The target was a response regulator from Bacteroidota, or possibly one domain of it: MATIFLVDDDFDFLYQSKIWFSQANYKVITCQSSIEAAEQIKNIKPDIALIDLMMETNDSGFILARKIKQQYPDIPVIMLTAVSSELGISFDANEKESKSWLFVDAIIDKGKDFKYIQKIIEQYIS

The starting design was an 82-residue minibinder: MTPEQKKERKRLKRELYKNIFLLGLAIQVFVYNVKEYKEAVENGAPKKEVEYNLKAVQASSAAISSKSTAVARNEAELAKLN

Predicted complex (target, then binder):
């Protein structure tokens, strides 16, 4: 049973995500802040991390993702963004930005359904 | 404006907003990377750590340049539809 580490300040998103991925036979660990998440990863090495890009500050998600990737270079780190719902833009999993300068494995749109997000997770953990 | 021009304008606006967002993020990432590089050098960090941070600075600098160019290109394309 793979462990998903999910960090997002949106409680409703965390709640729905936990229900969906638990039903899909994942263990889900949720955190509502980058500070809480940084403390939790000291004691837990997840199989994959999903990090909301925009949390307490505009760069909180990026900084956390970088720290996780530096501490656990072998785990996939995926950035999530809600920008599509506010600005009418979209990201897909193969965005060049994730690897070229963010140094994370993917950046994807939080507005995608959970089935889509699960397919992306499956590509990174087998 | 034709239906085709309305479609193209909408597409270009979405692309513009995405590139503006990415440019802003690249600037924030660059500032963070410069801070980390400077601290690594000042603290005498291992060579691998210094090189990692320098690579990050260089990559985010290139991203700023690329996204700035993309924004300017998007703006020029939108101006042609007025």
């Amino acid at each position: 049973m793979a462990t998903i580490f999910l960090v997002d300040d949106d409680f409703d998103f965390l709640y729905q995500s936990k229900i969906w991925f638990s039903q899909a036979n994942y263990k889900v660990i949720t955190c509502q802040s980058s500070i809480e998440a940084a403390e939790q990863i000291k004691n837990i090495k997840p199989d994959i991390a999903l990090i909301d890009l925009m949390m307490e500050t505009n760069d909180s998600g990026f900084i956390l993702a970088r720290k996780i990737k530096q501490q656990y270079p072998d785990i996939p780190v995926i950035m999530l963004t809600a920008v599509s719902s506010e600005l009418g833009i979209s990201f897909d999993a193969n965005e060049k930005e994730s690897k070229s300068w963010l140094f994370v494995d993917a950046i994807i749109d939080k507005g995608k359904d959970f089935k889509y997000i699960q397919k992306i997770i499956e590509q990174y953990i087998s | 404006m034709t239906p085709e021009q309305k479609k193209e304008r909408k597409r270009l606006k979405r692309e513009l907003y995405k590139n503006i967002f990415l440019l802003g993020l690249a600037i924030q990432v660059f500032v963070y990377n410069v801070k980390e590089y400077k601290e690594a050098v000042e603290n005498g960090a291992p060579k691998k750590e210094v090189e990692y941070n320098l690579k990050a600075v260089q990559a985010s600098s290139a991203a700023i340049s690329s996204k700035s160019t993309a924004v300017a290109r998007n703006e020029a394309e939108l101006a042609k539809l007025n």

The site combined nonpolar target residues, including Leu53, Phe62, Phe91, Trp101 and Phe103, with the charged Arg66, Glu95 and Glu97. Two binder helices lay against it. All structures and binding effects came from computation rather than experiment. Each mutant was a set of changes to the binder, compared with the parent sequence, meaning the best design up to that point.

The first mutant changed leucine 22 to lysine, alanine 26 to tyrosine, alanine 56 to leucine and alanine 63 to tyrosine. Leu22 had touched target Phe91 and Glu97, Ala56 target Phe103, and the other alanines target Trp101. In the model, the changes seemed to hurt badly. No reliable complex emerged, perhaps because the larger side chains crowded the target's aromatic rings.

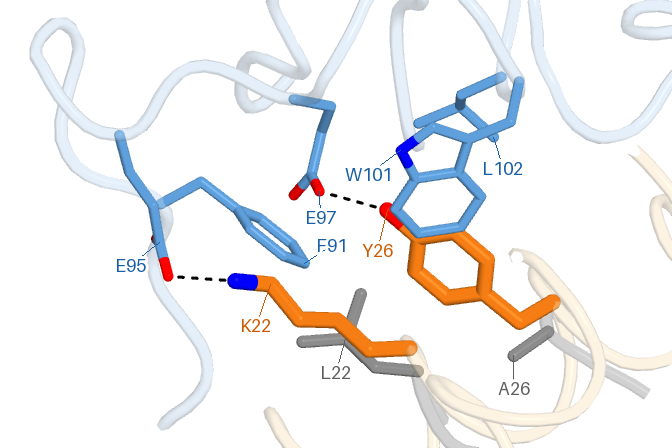
Leucine 22 to lysine and alanine 26 to tyrosine near target Phe91 and Trp101, with old side chains gray, new ones orange and target residues blue. The close-ups each come from a single predicted structure, whose polar contacts are dashed; the text goes by what most predictions agree on, which may be fewer bonds.

The second mutant changed arginine 14 to lysine, phenylalanine 21 to tyrosine, lysine 55 to tyrosine and serine 60 to arginine. Arg14 had met target Gly88, and Phe21 target Leu53, Met54, Val83 and Phe91; the others grazed target Phe103 and Trp101, respectively. The changes rendered the binder far less potent, as predicted. Its placement became uncertain, and a hydroxyl in Phe21's nonpolar pocket was one possible cause.

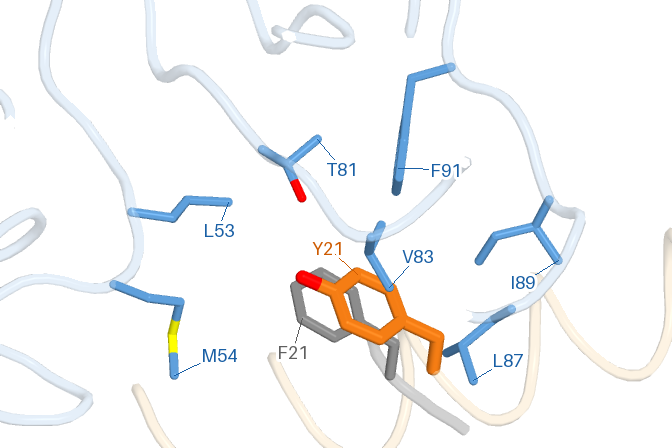
Phenylalanine 21 to tyrosine among target Leu53, Met54, Val83 and Phe91.

Next came lysine 18 to arginine, leucine 22 to valine and valine 29 to tyrosine. Lys18 had engaged target Ile89, Ser90, Phe91 and Glu95, Leu22 target Phe91 and Glu97, and Val29 target Phe62 and Trp101. With these installed, the binder was expected to prove much inferior. It docked unconvincingly, possibly because tyrosine was too large for position 29.

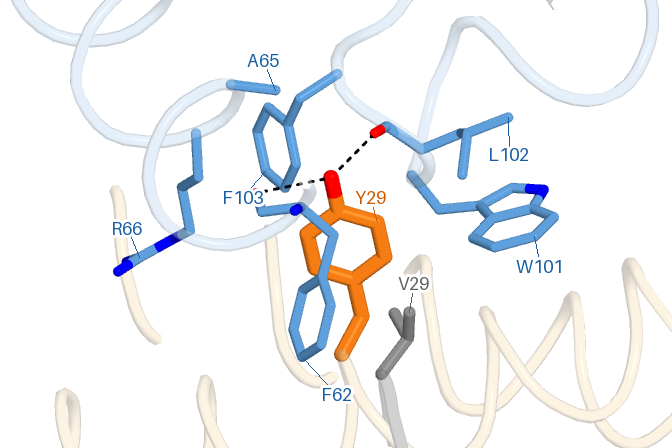
Valine 29 to tyrosine near target Phe62 and Trp101.

The fourth mutant paired tyrosine 52 to phenylalanine with serine 60 to aspartate. Tyr52 had rested on target Arg66 and Phe103, while Ser60 skimmed target Trp101. Predicted affinity decreased sharply. No dependable binding mode remained; aspartate may have been costly to bury beside the target's tryptophan.

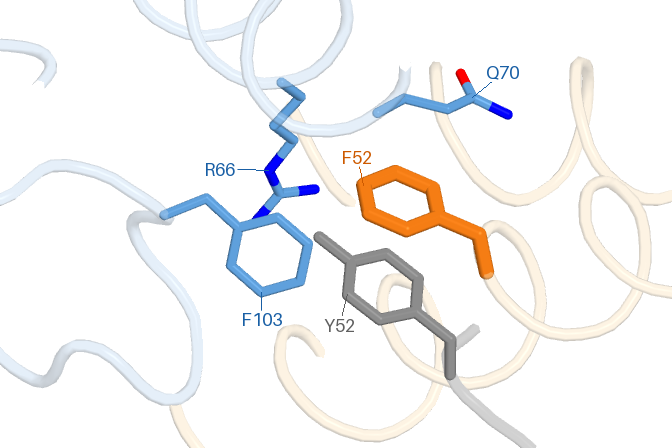
Tyrosine 52 to phenylalanine near target Arg66 and Phe103.

The fifth changed phenylalanine 21 to glutamine and asparagine 33 to proline. Phe21 had occupied its nonpolar pocket, and Asn33 had hydrogen-bonded to target Arg66. Binding-wise, the variant was modelled as severely impaired. Its position was unresolved, plausibly because glutamine suited the pocket poorly or proline disrupted the first helix.

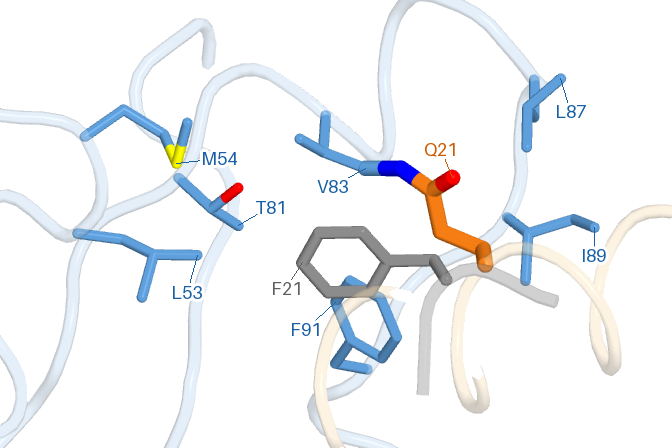
Phenylalanine 21 to glutamine among target Leu53, Met54, Val83 and Phe91.

The sixth combined tyrosine 17 to glutamine, leucine 25 to isoleucine, alanine 59 to isoleucine and serine 60 to leucine. Tyr17 had brushed target Leu87 and Ile89, Leu25 had contacted target Leu53, Trp101 and Leu102, and the other two bordered target Trp101. The changes seemed to hurt predicted binding. Ile25 traded its partners for target Phe62, which binder Val29 and Tyr32 lost, while Leu60 reached target Phe103. Branching close to the backbone at position 25 may have disturbed the packing.

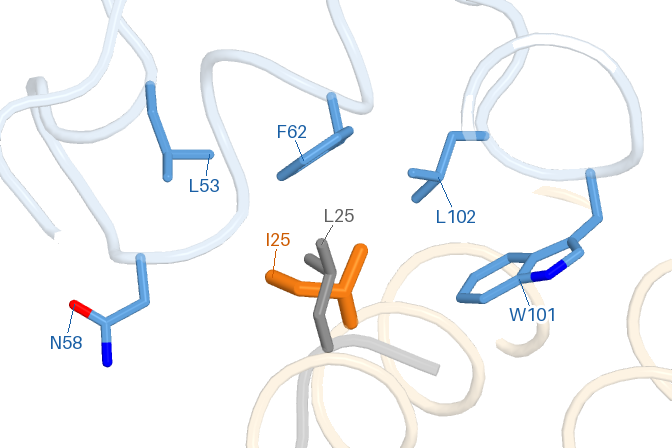
Leucine 25 to isoleucine near target Leu53, Phe62 and Trp101.

The seventh changed tyrosine 17 to histidine and alanine 26 to glutamate. Tyr17 had lightly touched target Leu87 and Ile89, and Ala26 had sat against target Trp101. The pair rendered the modelled binder much less potent. No credible complex formed, perhaps because glutamate brought bulk and charge against the tryptophan.

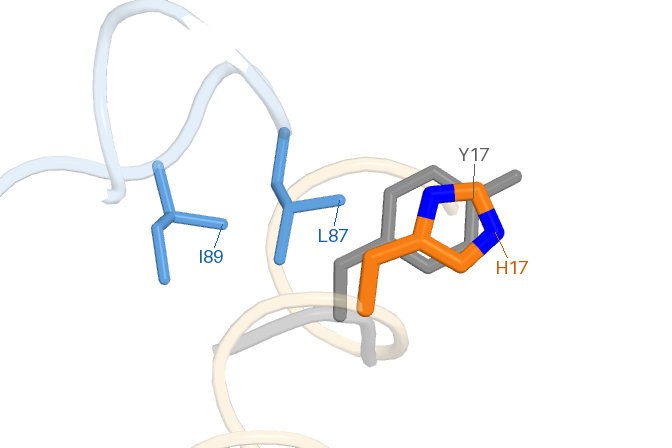
Tyrosine 17 to histidine, overlaid on the parent's pose, near target Leu87 and Ile89.

The eighth joined valine 29 to alanine with tyrosine 52 to phenylalanine. Val29 had contacted target Phe62 and Trp101, and Tyr52 target Arg66 and Phe103. With both installed, the binder was predicted to be superior, and it became the parent sequence. Ala29 kept only target Phe62, Phe52 added target Gln70, and binder Leu22 shifted from target Glu97 to Trp101. The smaller side chains may have let the helices settle closer. Phe52's presence here also cast suspicion on Asp60 in the fourth mutant.

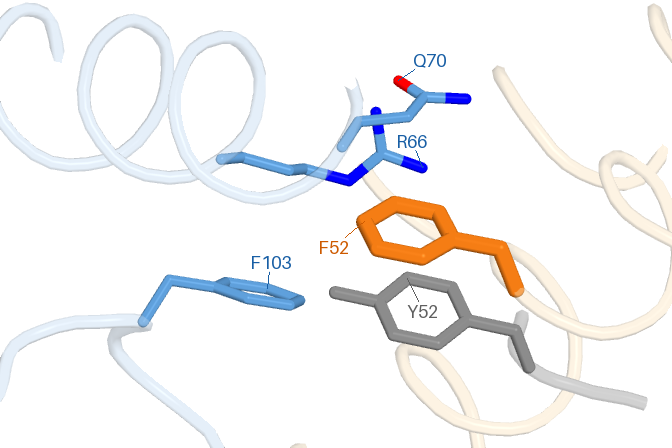
Tyrosine 52 to phenylalanine near target Arg66, Gln70 and Phe103.

The ninth changed leucine 22 to phenylalanine and asparagine 53 to tryptophan. Leu22 had lain on target Phe91 and Trp101, and Asn53 had hydrogen-bonded to target Arg66. Computed affinity fell steeply. The binder could not be placed reliably, leaving no contacts to explain why.

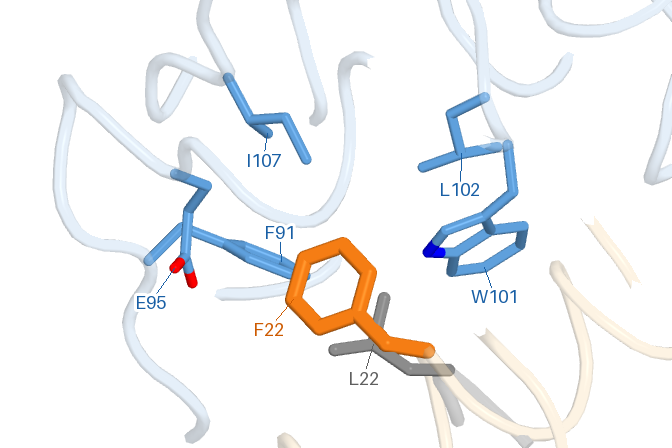
Leucine 22 to phenylalanine, overlaid on the parent's pose, near target Phe91 and Trp101.

The tenth combined asparagine 33 to aspartate, asparagine 53 to tryptophan and alanine 59 to leucine. Both asparagines had hydrogen-bonded to target Arg66, and Ala59 had touched target Trp101. Predicted binding was improved, and all three changes were carried forward. Asp33 formed a salt bridge with target Arg66, Trp53 lay against that arginine, and Leu59 spanned target Ser100, Trp101 and Phe103. Charge pairing and fuller nonpolar coverage could both have contributed.

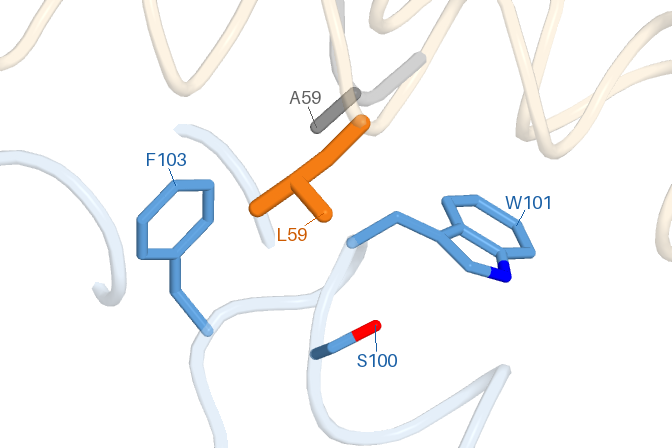
Alanine 59 to leucine near target Ser100, Trp101 and Phe103.

The eleventh changed lysine 18 to glutamine, tyrosine 32 to leucine and phenylalanine 52 to asparagine. Lys18 had touched target Ile89, Tyr32 target Ile63 and Arg66, and Phe52 target Arg66, Lys69, Gln70 and Phe103. The changes seemed to hurt greatly in the prediction. Docking became unreliable, possibly through loss of the rings flanking target Arg66.

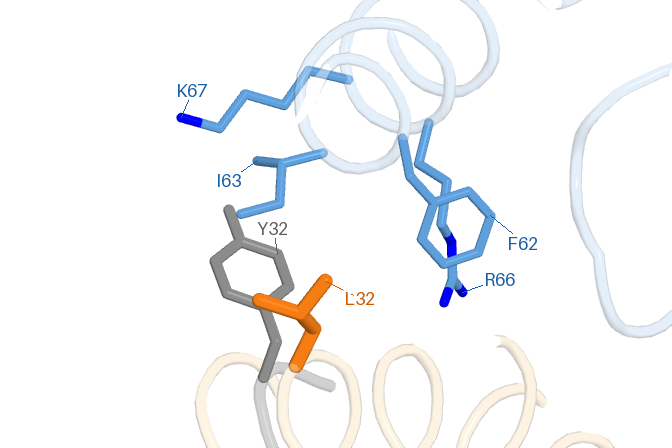
Tyrosine 32 to leucine near target Ile63 and Arg66.

The twelfth comprised tyrosine 17 to arginine, glutamine 28 to methionine, glutamate 49 to aspartate and lysine 80 to alanine. Tyr17 had grazed target Leu87, Gln28 had contacted target Phe62, Glu49 had skimmed target Gln70, and Lys80 had no regular partner. The changes rendered the binder more potent by computation, giving a new parent sequence. Arg17 hydrogen-bonded to the backbone of target Leu87, and Asp49 to target Gln70. Met28 covered target Asn58 and Phe62, while Ala80 stayed clear. Firmer contacts around the rim probably helped, though no single change could be credited.

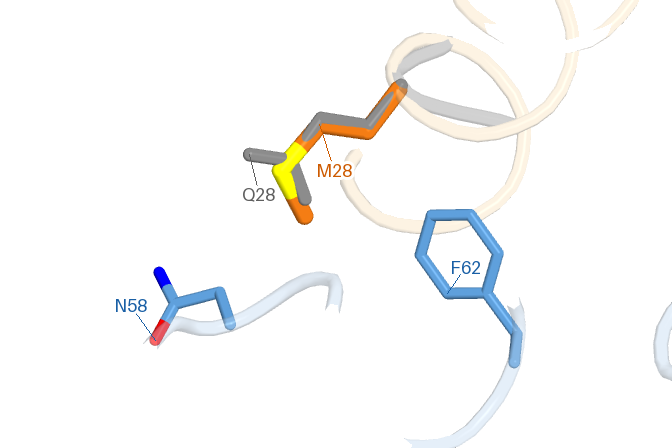
Glutamine 28 to methionine near target Asn58 and Phe62.

The thirteenth paired leucine 22 to phenylalanine with lysine 55 to asparagine. Leu22 had contacted target Phe91 and Trp101, whereas Lys55 had no consistent contact. With these installed, the binder was expected to be inferior. Phe22 kept both partners and added target Ile107, and Asn55 brushed target Phe103, so the contacts did not explain the decline.

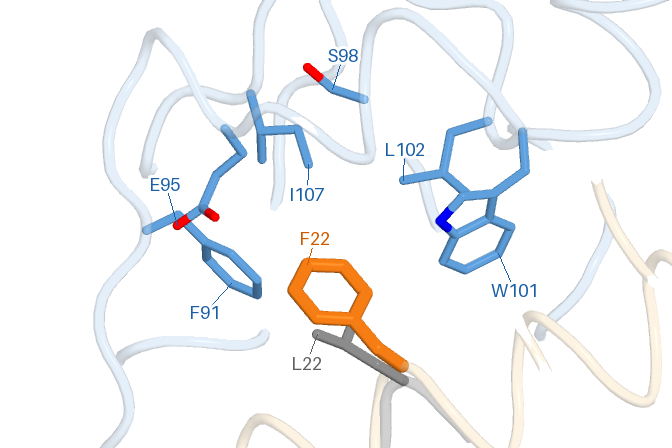
Leucine 22 to phenylalanine near target Phe91, Trp101 and Ile107.

The fourteenth changed glycine 24 to alanine, phenylalanine 52 to threonine and tryptophan 53 to alanine. Gly24 had no regular partner, but both rings had covered target Arg66 and Gln70, with Phe52 also reaching target Lys69 and Phe103. Predicted affinity dropped substantially. None of the new residues held the target, and binder Asp49 lost its hydrogen bond. The small replacements at 52 and 53 probably left this patch uncovered.

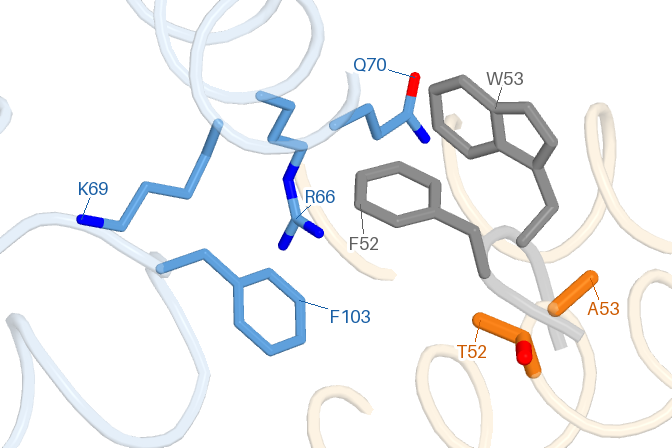
Phenylalanine 52 to threonine and tryptophan 53 to alanine near target Arg66, Lys69, Gln70 and Phe103.

The fifteenth combined leucine 22 to phenylalanine with lysine 67 to histidine. Leu22 had touched target Phe91 and Trp101, and binder Lys67 had formed a salt bridge with target Glu97. In modelled binding, the variant was impaired. Phe22 added target Ser98, while His67 lay on target Trp101 without the salt bridge, whose loss may have been responsible.

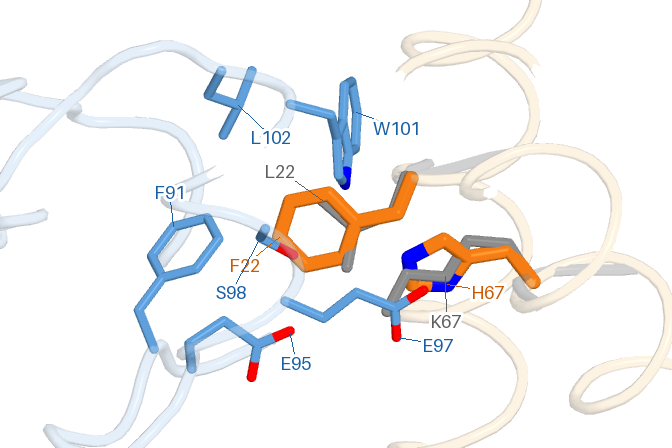
Leucine 22 to phenylalanine and lysine 67 to histidine near target Phe91, Glu97 and Trp101.

The sixteenth changed leucine 22 to valine, aspartate 33 to serine, phenylalanine 52 to tyrosine and lysine 67 to arginine. Leu22 and Phe52 had packed as before, while Asp33 and binder Lys67 had paired with target Arg66 and Glu97, respectively. The changes seemed very damaging to computed binding. No trustworthy arrangement emerged, perhaps because valine reached less far and serine lacked aspartate's charge.

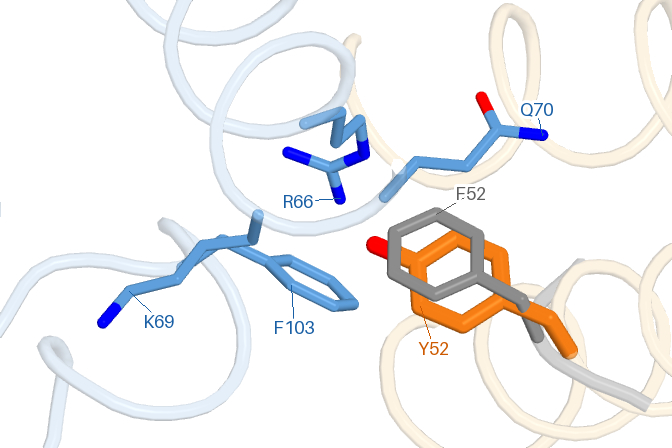
Phenylalanine 52 to tyrosine, overlaid on the parent's pose, near target Arg66, Gln70 and Phe103.

The seventeenth paired leucine 22 to phenylalanine with glutamine 58 to asparagine. Leu22 had rested on target Phe91 and Trp101, and Gln58 had no lasting contact. The pair rendered the binder neither clearly more nor less potent in the prediction, and the parent sequence was retained. Phe22 kept the same partners and binder Asn58 gained none. The ring appeared tolerable here, suggesting that its earlier setbacks depended on the accompanying changes or the parent sequence.

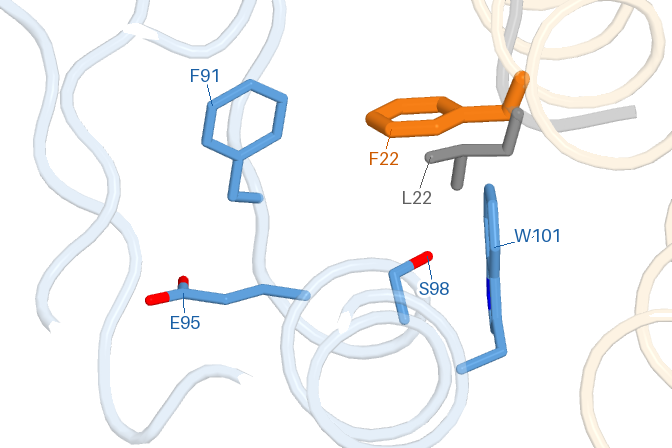
Leucine 22 to phenylalanine near target Phe91 and Trp101.

The eighteenth changed leucine 25 to threonine, serine 60 to aspartate and alanine 63 to tryptophan. Leu25 had contacted target Leu53, Phe62 and Trp101, Ser60 had grazed target Arg66 and Trp101, and Ala63 had abutted that tryptophan. With these installed, the binder was predicted to be far inferior. It found no well-defined position; added polarity or crowding around target Trp101 could each have been the cause.

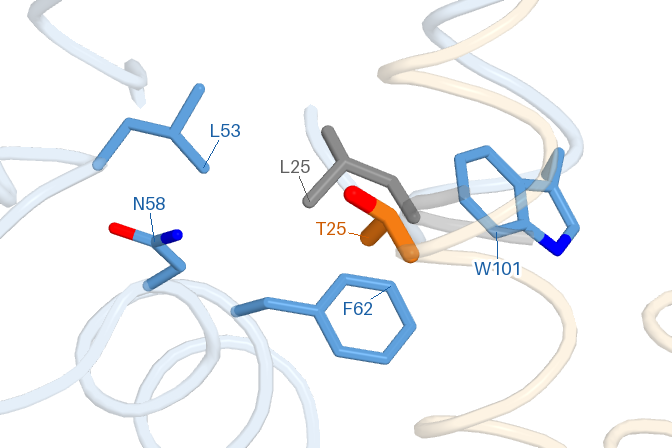
Leucine 25 to threonine near target Leu53, Phe62 and Trp101.

The nineteenth combined aspartate 33 to alanine, serine 60 to isoleucine, alanine 63 to valine and lysine 67 to phenylalanine. Asp33 and binder Lys67 had paired with target Arg66 and Glu97, while Ser60 and Ala63 bordered target Trp101. Expected affinity decreased markedly. The complex was uncertain, plausibly because the changes removed those charge pairs and crowded the tryptophan.

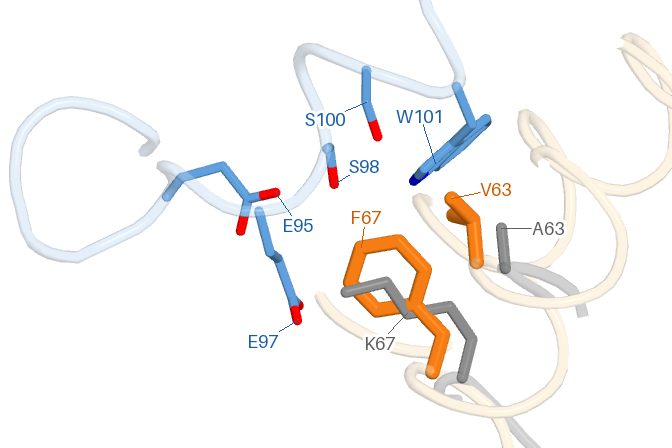
Lysine 67 to phenylalanine and alanine 63 to valine, overlaid on the parent's pose, near target Glu97 and Trp101.

The best design was the twelfth mutant, which retained the changes of the eighth and tenth. It had a confidently modelled interface and was predicted to bind far better than the starting design: MTPEQKKERKRLKRELRKNIFLLGLAIMAFVYDVKEYKEAVENGAPKKDVEFWLKAVQLSSAAISSKSTAVARNEAELAALN

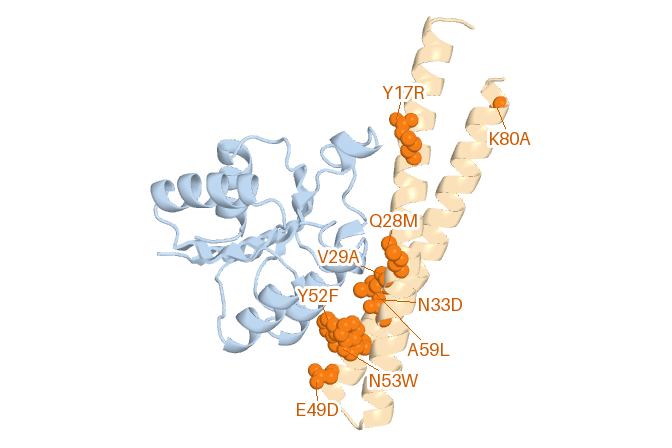
The final complex, with the target pale blue, the binder pale orange and side chains differing from the start as orange spheres.

The predictions favored a nonpolar core, with binder Phe21 in the pocket around target Leu53, Met54, Val83 and Phe91, and binder Leu22, Leu25 and Leu59 around target Trp101. They favored small residues at binder positions 26, 60 and 63 beside that tryptophan, and Met28 and Ala29 against target Phe62. Target Arg66 was best served by the binder's aromatic Tyr32, Phe52 and Trp53 together with acidic Asp33. At the rim, the preferred design paired binder Lys18 and Lys67 with target Glu95 and Glu97, and used binder Arg17 and Asp49 for hydrogen bonds.

The predictions disfavored polar groups at binder positions 21 and 25, bulk or charge at 26, 60 and 63, proline within the first helix, and loss of the aromatic cover or salt bridges. Because every mutant carried several changes, these preferences were inferred from combinations rather than established residue by residue.